The target was a bacterial ABC transporter, or one domain of it, from a family that uses ATP to move substances across membranes.

Target sequence: MAEIILEAQGLVKVFETGGKTVRVLDGVSLTLSKGESLAITGPSGSGKSTLLALLAGLERPTQGRVFFQGADLNALSENQLSALWGRKIGFVFQSYYLLPALTALENVRTPLDIAGAHGAEKKAEEWLAKVGLSHRAGHLPSQLSGGEQQRVALARAMVSGPEILFADEPTGNLDTRTGKEMEEILFSLVREHGSALVLVTHEADFAKRADRGLKL

Starting minibinder, 66 residues: MIKKVEKLKEKIMVLNKIPFQELLSKLYFALAFYLQYGKLSEEYKKFFEEILDKIEKEIEEKLKEN

Computed backbone of the complex, before any changes:
């Protein structure tokens, strides 16, 4: 299927910092199809995280446009933006951002609990099983390794069934072996569930696993 | 809440060195966390504010180095 879910047209981003004008992105265009993975690579300071922020609607481009499912992000209503961030996209963060007072299971189920979804505990248990952590359901983040924390974070990001997952350096805080395990789980799950993936990474072998690459 | 993010972004833009992109990236992902989870419960909102406090402290440290 070649249905385009995300499109960027001529993205330019300019910042005024320290009395200087810095052009971080200079005419970036891309398309992402449903279920497709895209890796964004480039040296430090090349604008990888800025590009991801523009694609996710976290920042406005100086020039150019981003379309999600054919809708210009700048034209979305407040309700449409809320639905985008709450139900349509997911994030996996380098720093995990798990609530330290909640168990792994509680972290994964919370997006469903607040949304009033039926079967939140069962669905969260299923997602912990998918990331190989059924035996850790009752553990707090302080009792989990970094790799285990990131797998819990992935389960949390996926539990609502997002159409696009954004991952910024998702293995950046992990050792090589644990990072490769996380890479395997990430690609397996997004492909199984048909989610598109936008991956920012400096790891060439990780980036090569995506369907396409964009070097900044 | 979004106003706090905008104020921190403005503070980042006073920096005249490469660290601004790294700090801005941290701020973007704190915002993403809030948009994903901060509206869902007071626990997530409080954790988001702790994340912002850490980012603000790092900004202030970088401003002193400038």
């Amino acid at each position: 299927m070649a249905e385009i879910i995300l499109e960027a047209q001529g993205l330019v981003k300019v910042f005024e910092t320290g009395g200087k004008t810095v052009r971080v992105l200079d005419g970036v265009s891309l398309t992402l199809s449903k279920g497709e993975s895209l890796a964004i690579t480039g040296p430090s300071g090349s604008g990888k995280s800025t590009l991801l922020a523009l694609l996710a609607g976290l920042e406005r481009p100086t020039q150019g446009r981003v379309f999600f499912q054919g809708a210009d992000l700048n034209a979305l209503s407040e309700n449409q933006l809320s639905a985008l961030w709450g139900r349509k996209i997911g994030f996996v963060f380098q720093s995990y951002y798990l609530l330290p007072a909640l168990t792994a299971l509680e972290n994964v189920r919370t997006p469903l609990d607040i949304a009033g979804a039926h079967g939140a505990e069962k669905k969260a248990e299923e997602w912990l099983a998918k990331v190989g952590l059924s035996h850790r359901a009752g553990h707090l983040p302080s009792q989990l390794s970094g790799g285990e924390q990131q797998r819990v974070a992935l389960a949390r990001a996926m539990v609502s069934g997002p159409e696009i997952l954004f991952a910024d350096e998702p293995t950046g805080n992990l050792d090589t072996r644990t990072g490769k395990e996380m890479e395997e789980i990430l690609f397996s799950l997004v492909r199984e569930h048909g989610s598109a993936l936008v991956l920012v990474t400096h790891e060439a072998d990780f980036a090569k696993r995506a369907d396409r690459g964009l070097k900044l | 809440m979004i106003k706090k993010v905008e104020k921190l972004k403005e503070k980042i833009m006073v920096l005249n060195k490469i660290p601004f992109q790294e700090l801005l990236s941290k701020l973007y992902f704190a915002l993403a966390f809030y948009l994903q989870y901060g509206k869902l419960s007071e626990e997530y909102k409080k954790f988001f504010e702790e994340i912002l406090d850490k980012i603000e402290k790092e900004i202030e440290e970088k401003l002193k180095e400038n």

The site ran from a target strand bearing F15, past E59 and the aromatic residues W85, F91 and F93, to the Y97 loop and the helix carrying I114. Structures and binding outcomes alike were computed, not measured. Each candidate added substitutions to the parent sequence, meaning the best design so far.

## Candidate 1

The F20Y+I51F variant was predicted to bind far less avidly than the parent sequence. Binder F20 had rested against target F15 and V22, and binder I51 against target Y97. No reliable complex emerged, so a poor fit for the added hydroxyl or the bulkier ring could only be inferred.

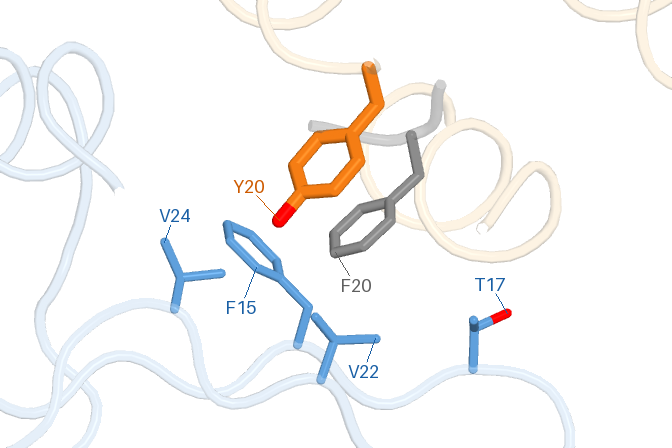
F20Y near target F15, T17, V22 and V24, with the old side chain gray, the new one orange and target residues blue. Throughout, dashed lines are the polar contacts of just the one model drawn; a bond that most other predictions lack is treated as absent in the text.

## Candidate 2

With K26R+Q36G installed, the design was modelled as an inferior binder and could not be placed with confidence. Binder K26 had only grazed target Y97, whereas Q36 had hydrogen-bonded to the backbone of target W85 and I89. Glycine could not supply those side-chain bonds and may also have loosened helix 2.

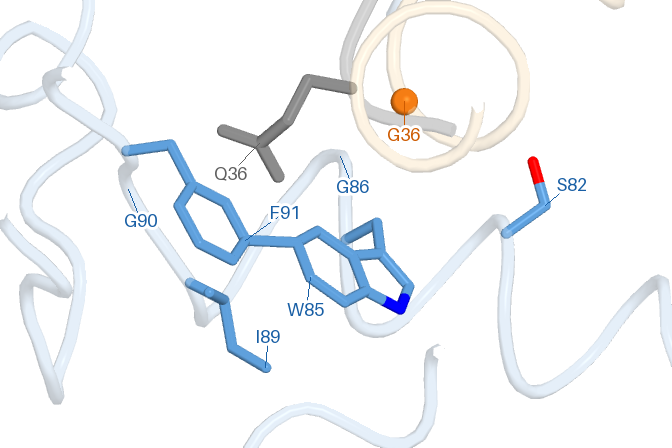
Q36G near target W85, I89 and F91.

## Candidate 3

For M13Q+I51V, predicted binding deteriorated. Binder Q13 still met target F15 and kept the backbone hydrogen bonds to target T17 and G18, while V51 still touched target Y97. The contacts did not explain the decline, although both substitutions reduced nonpolar surface.

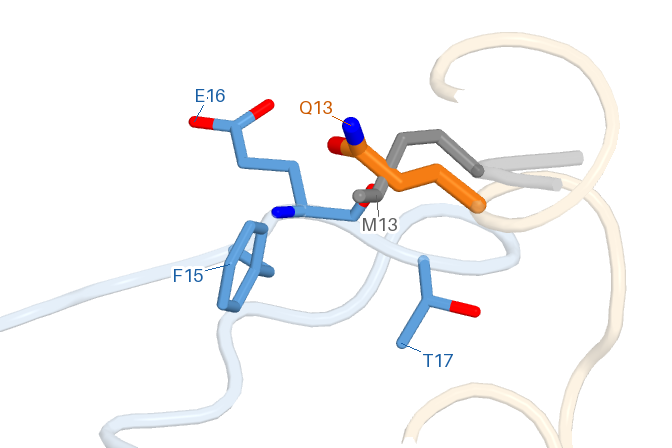
M13Q beside target F15, E16 and T17.

## Candidate 4

K9R+L15M in the binder weakened computed binding. Arginine preserved the salt bridge from helix 1 to target E59, and loop residue 15 lost only a glancing contact with target T17. Such small differences left the cause unclear.

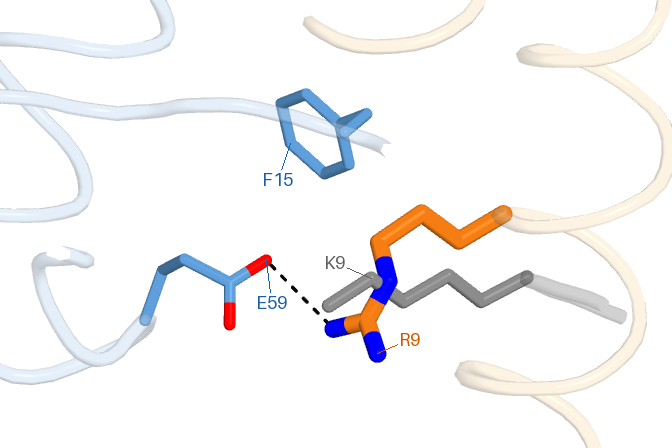
K9R near target F15 and E59.

## Candidate 5

Next came Q36M+L40K, predicted to bind about as tightly as the parent sequence, which was retained. Binder M36 exchanged hydrogen bonds for packing against target W85, G90 and F91, perhaps an even trade. K40 touched target I114 as leucine had, plausibly through its hydrocarbon stem.

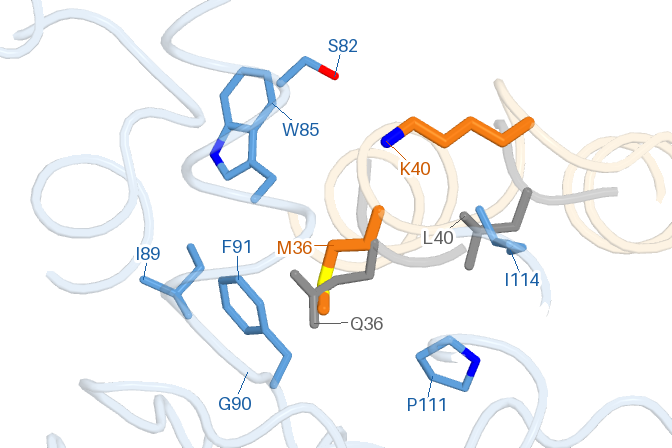
Q36M+L40K with target W85, G90, F91 and I114.

## Candidate 6

The Y28N+Y44V variant was expected to bind less avidly than the parent sequence. Binder Y28 had lain against target A53 and hydrogen-bonded to target E59, while Y44 in helix 3 had covered target L99 and T110. Both shorter replacements only skimmed the surface and the binder shifted, suggesting that one or both sites needed a longer reach.

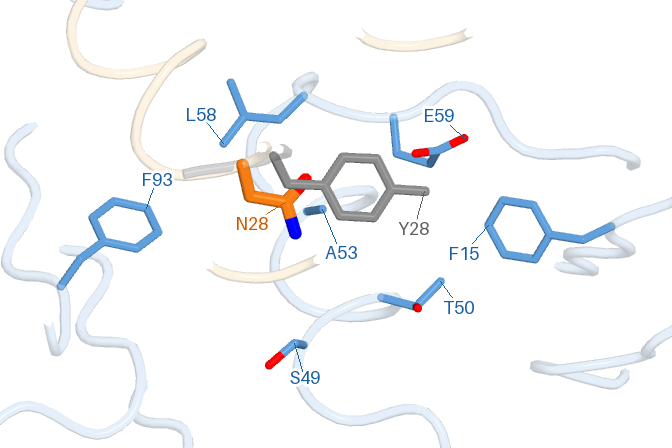
Y28N among target S49, A53, L58 and E59.

## Candidate 7

With Q36R+S41M installed, the binder was predicted to be inferior. R36 kept the hydrogen bond to the backbone of target W85 but lost the one to target I89, along with packing on target F91. Binder loop residue 41, previously without a steady partner, merely brushed target I114, apparently too little to compensate.

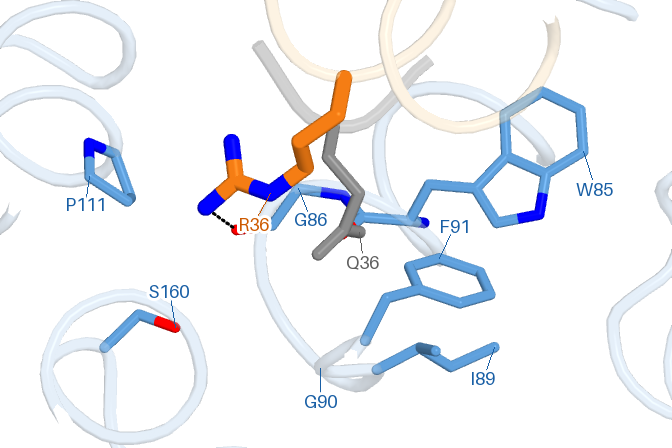
Q36R near target W85, G86, I89 and F91.

## Candidate 8

For L40D+Y44E, modelled binding deteriorated sharply, leaving no dependable pose. Binder L40 had contacted target I114, and Y44 had contacted target L99 and T110. Stripping water from two carboxylates against this largely nonpolar patch was probably costly.

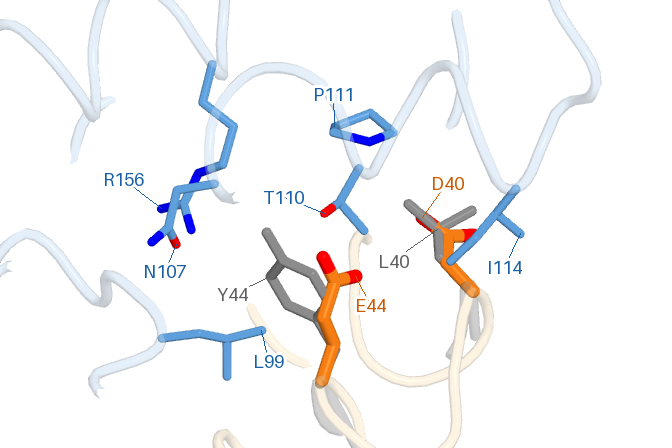
L40D+Y44E laid onto the parent's pose, near target L99, T110 and I114.

## Candidate 9

L24F+Q36L in the binder weakened predicted binding. F24 met target F15 just as leucine had. L36 leaned on target W85 but gave up both hydrogen bonds and the contact with target F91, so a branched side chain may have fitted less well than flexible methionine.

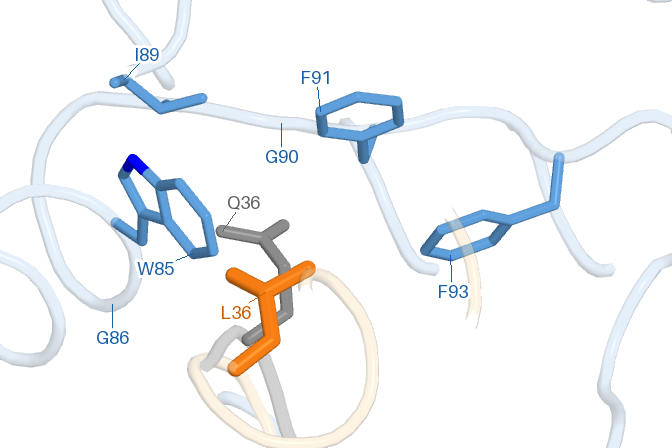
Q36L near target W85, I89 and F91.

## Candidate 10

The pair evaluated was K26L+F33M, and the result was a far looser binder in the model, with no trustworthy placement. Binder K26 had been peripheral, but F33 had sat against target F93 and Y97. Losing that aromatic packing was a plausible cause, though the substitutions were not tested apart.

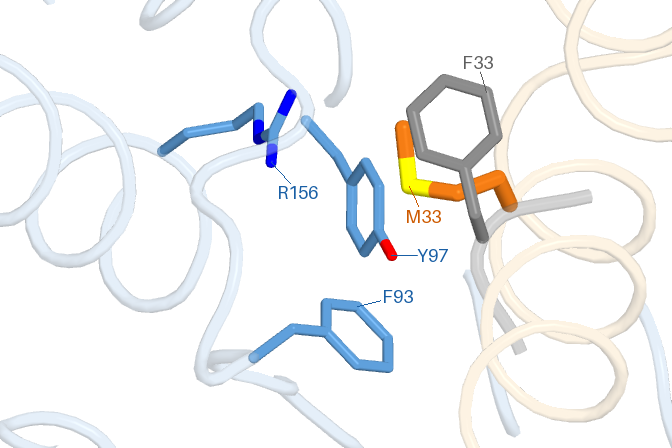
F33M near target F93, Y97 and R156.

## Candidate 11

The Y28W+Y37V variant was predicted to bind less avidly than the parent sequence. Binder W28 kept the hydrogen bond to target E59 and spread onto target F15, S49, T50 and L58. Residue 37 left target P111 and R156 for T110 and I114. Either the indole crowded its site or the ring at 37 was missed, perhaps both.

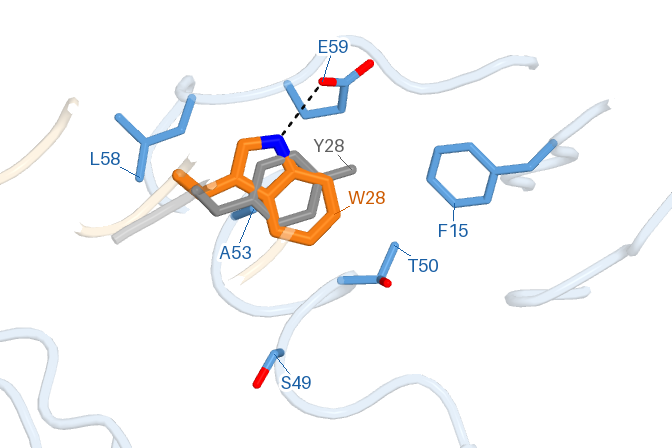
Y28W among target F15, S49, T50, A53, L58 and E59.

## Candidate 12

With F20N+Q36K installed, the design was computed to be a much inferior binder, and its pose was uncertain. Asparagine removed the ring that had met target F15 and V22. Lysine put a charge where a neutral amide had bonded to the target backbone, so two separate footholds may have suffered.

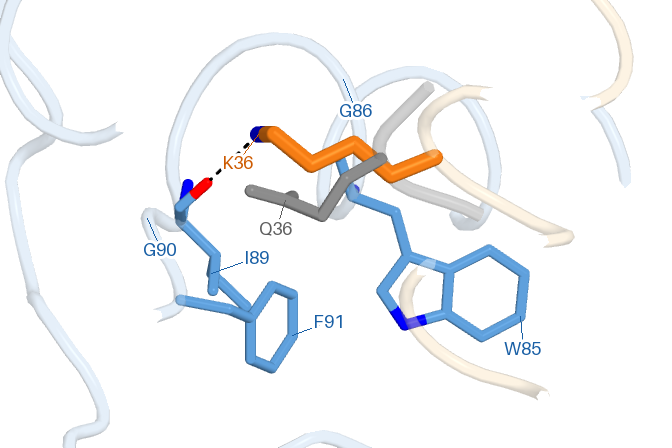
Q36K near target W85, I89 and F91.

## Candidate 13

For M13D+L35F, expected binding fell steeply, and no convincing complex formed. Binder M13 had lain on target F15, and L35 on target W85. Aspartate was probably a poor partner for an aromatic face, and the larger F35 may have added strain.

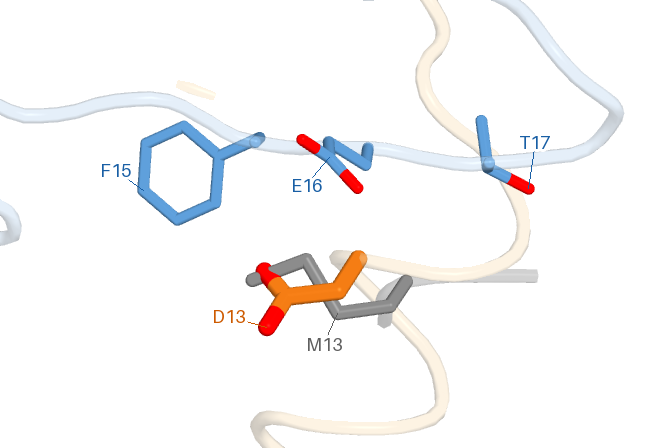
M13D beside target F15, E16 and T17.

## Candidate 14

F29A+L40K in the binder strengthened predicted binding, and both substitutions entered the parent sequence. Binder F29 had pressed against target F93 and the acidic D168; A29 met target F93 and Y97, while K40 kept the contact with target I114.

Nearby, binder S25 switched its hydrogen bond from target S49 to D168, and binder F33 reached target F91, although binder L24 lost target F15. Removing a bulky ring beside a carboxylate may have let helix 2 settle better. L40K had also appeared in a neutral candidate, which hinted at a role for F29A without isolating it.

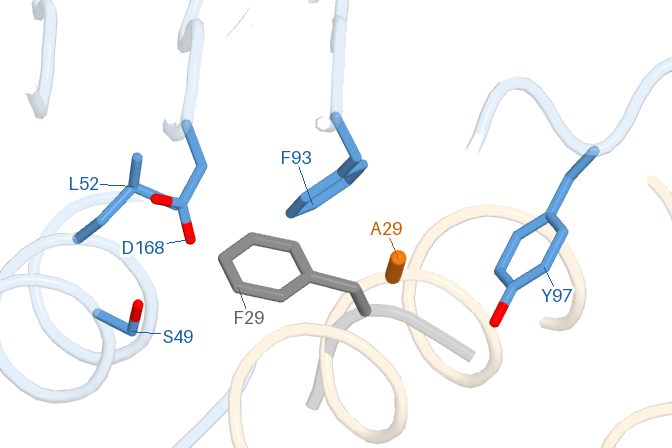
F29A near target F93, Y97 and D168.

## Candidate 15

Next came Q21E+Y37F, modelled to bind about as tightly as the new parent sequence, which stayed in place. Binder E21 turned a faint contact with target G45 into a hydrogen bond to its backbone. F37 retained tyrosine's packing against target T110, P111, I114 and R156, suggesting that the ring mattered more than the hydroxyl.

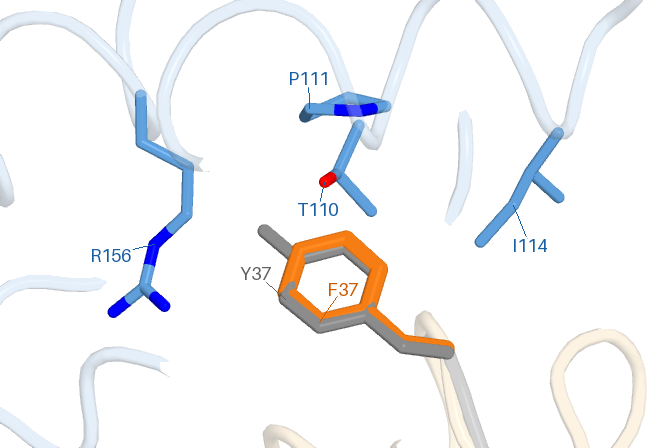
Y37F among target T110, P111, I114 and R156.

## Candidate 16

The K9N+A32L variant was predicted to bind far less avidly than the parent sequence and had no reliable pose. Asparagine could not form the salt bridge that binder K9 had made with target E59. Binder A32 had nestled among target L58, F91 and F93, where leucine probably lacked room.

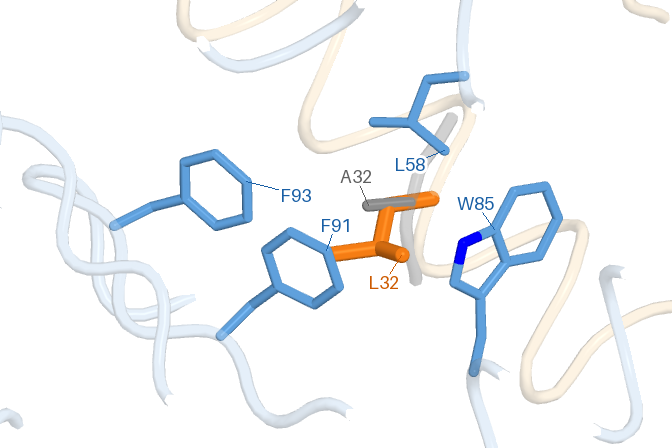
A32L among target L58, W85, F91 and F93.

## Candidate 17

With M13I+I18K installed, the design was predicted to be a far superior binder, and both substitutions were kept. Binder I13 added target E16 to methionine's contacts with target F15 and T17. I18 had lacked a steady partner, whereas K18 lay against target S44.

Binder V14 also gained a backbone hydrogen bond to target K20, and binder K17 and F20 gained packing on target G45 and F15, respectively. A compact branched residue on the target strand and a polar one by the S44 loop may together have seated this end more snugly.

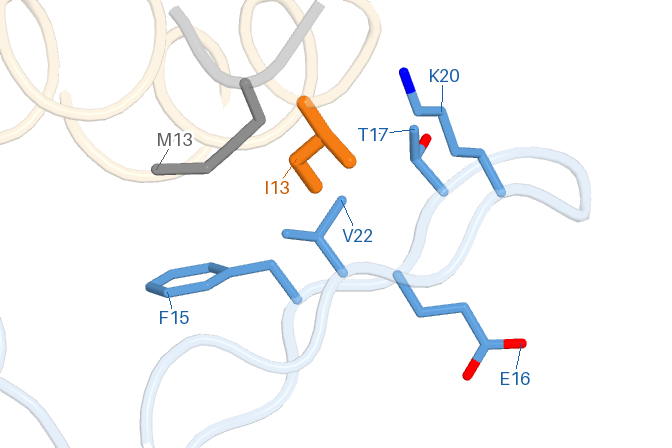
M13I beside target F15, E16, T17 and K20.

## What the predictions favored

The best design was candidate 17, which carried M13I+I18K+F29A+L40K and was predicted to bind far better than the start, with a confidently modelled interface.

Final sequence: MIKKVEKLKEKIIVLNKKPFQELLSKLYAALAFYLQYGKKSEEYKKFFEEILDKIEKEIEEKLKEN

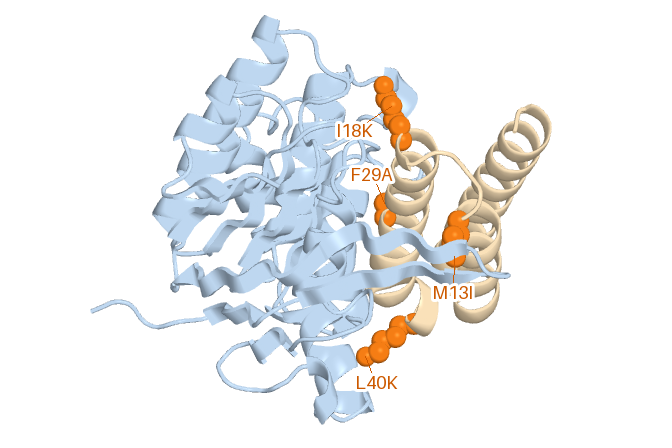
The final complex, with the target pale blue, the binder pale orange and side chains that differ from the start as orange spheres.

Helix 2 carried most of the interface. The predictions favored aromatic binder residues at 20 for target F15 and V22, at 33 for target F91, F93 and Y97, and at 37 for target P111 and R156. They favored alanine at binder 29 and 32, facing target F93. Binder K9 and Y28 supplied polar partners for target E59, and Q36 for the backbone of target W85 and I89; only the methionine variant at 36 held level.

At the edges, the favored binder had nonpolar I13 on the target strand, lysines at 18 and 40, and Y44, F47 and I51 over the target's Y97 to P100 loop. Because substitutions came in pairs, individual preferences remained inferences. On that basis, the predictions argued against acids at binder 13, 40 and 44, bulk at 29 and 32, and replacing the rings at 20, 28, 33, 37 and 44 with smaller side chains.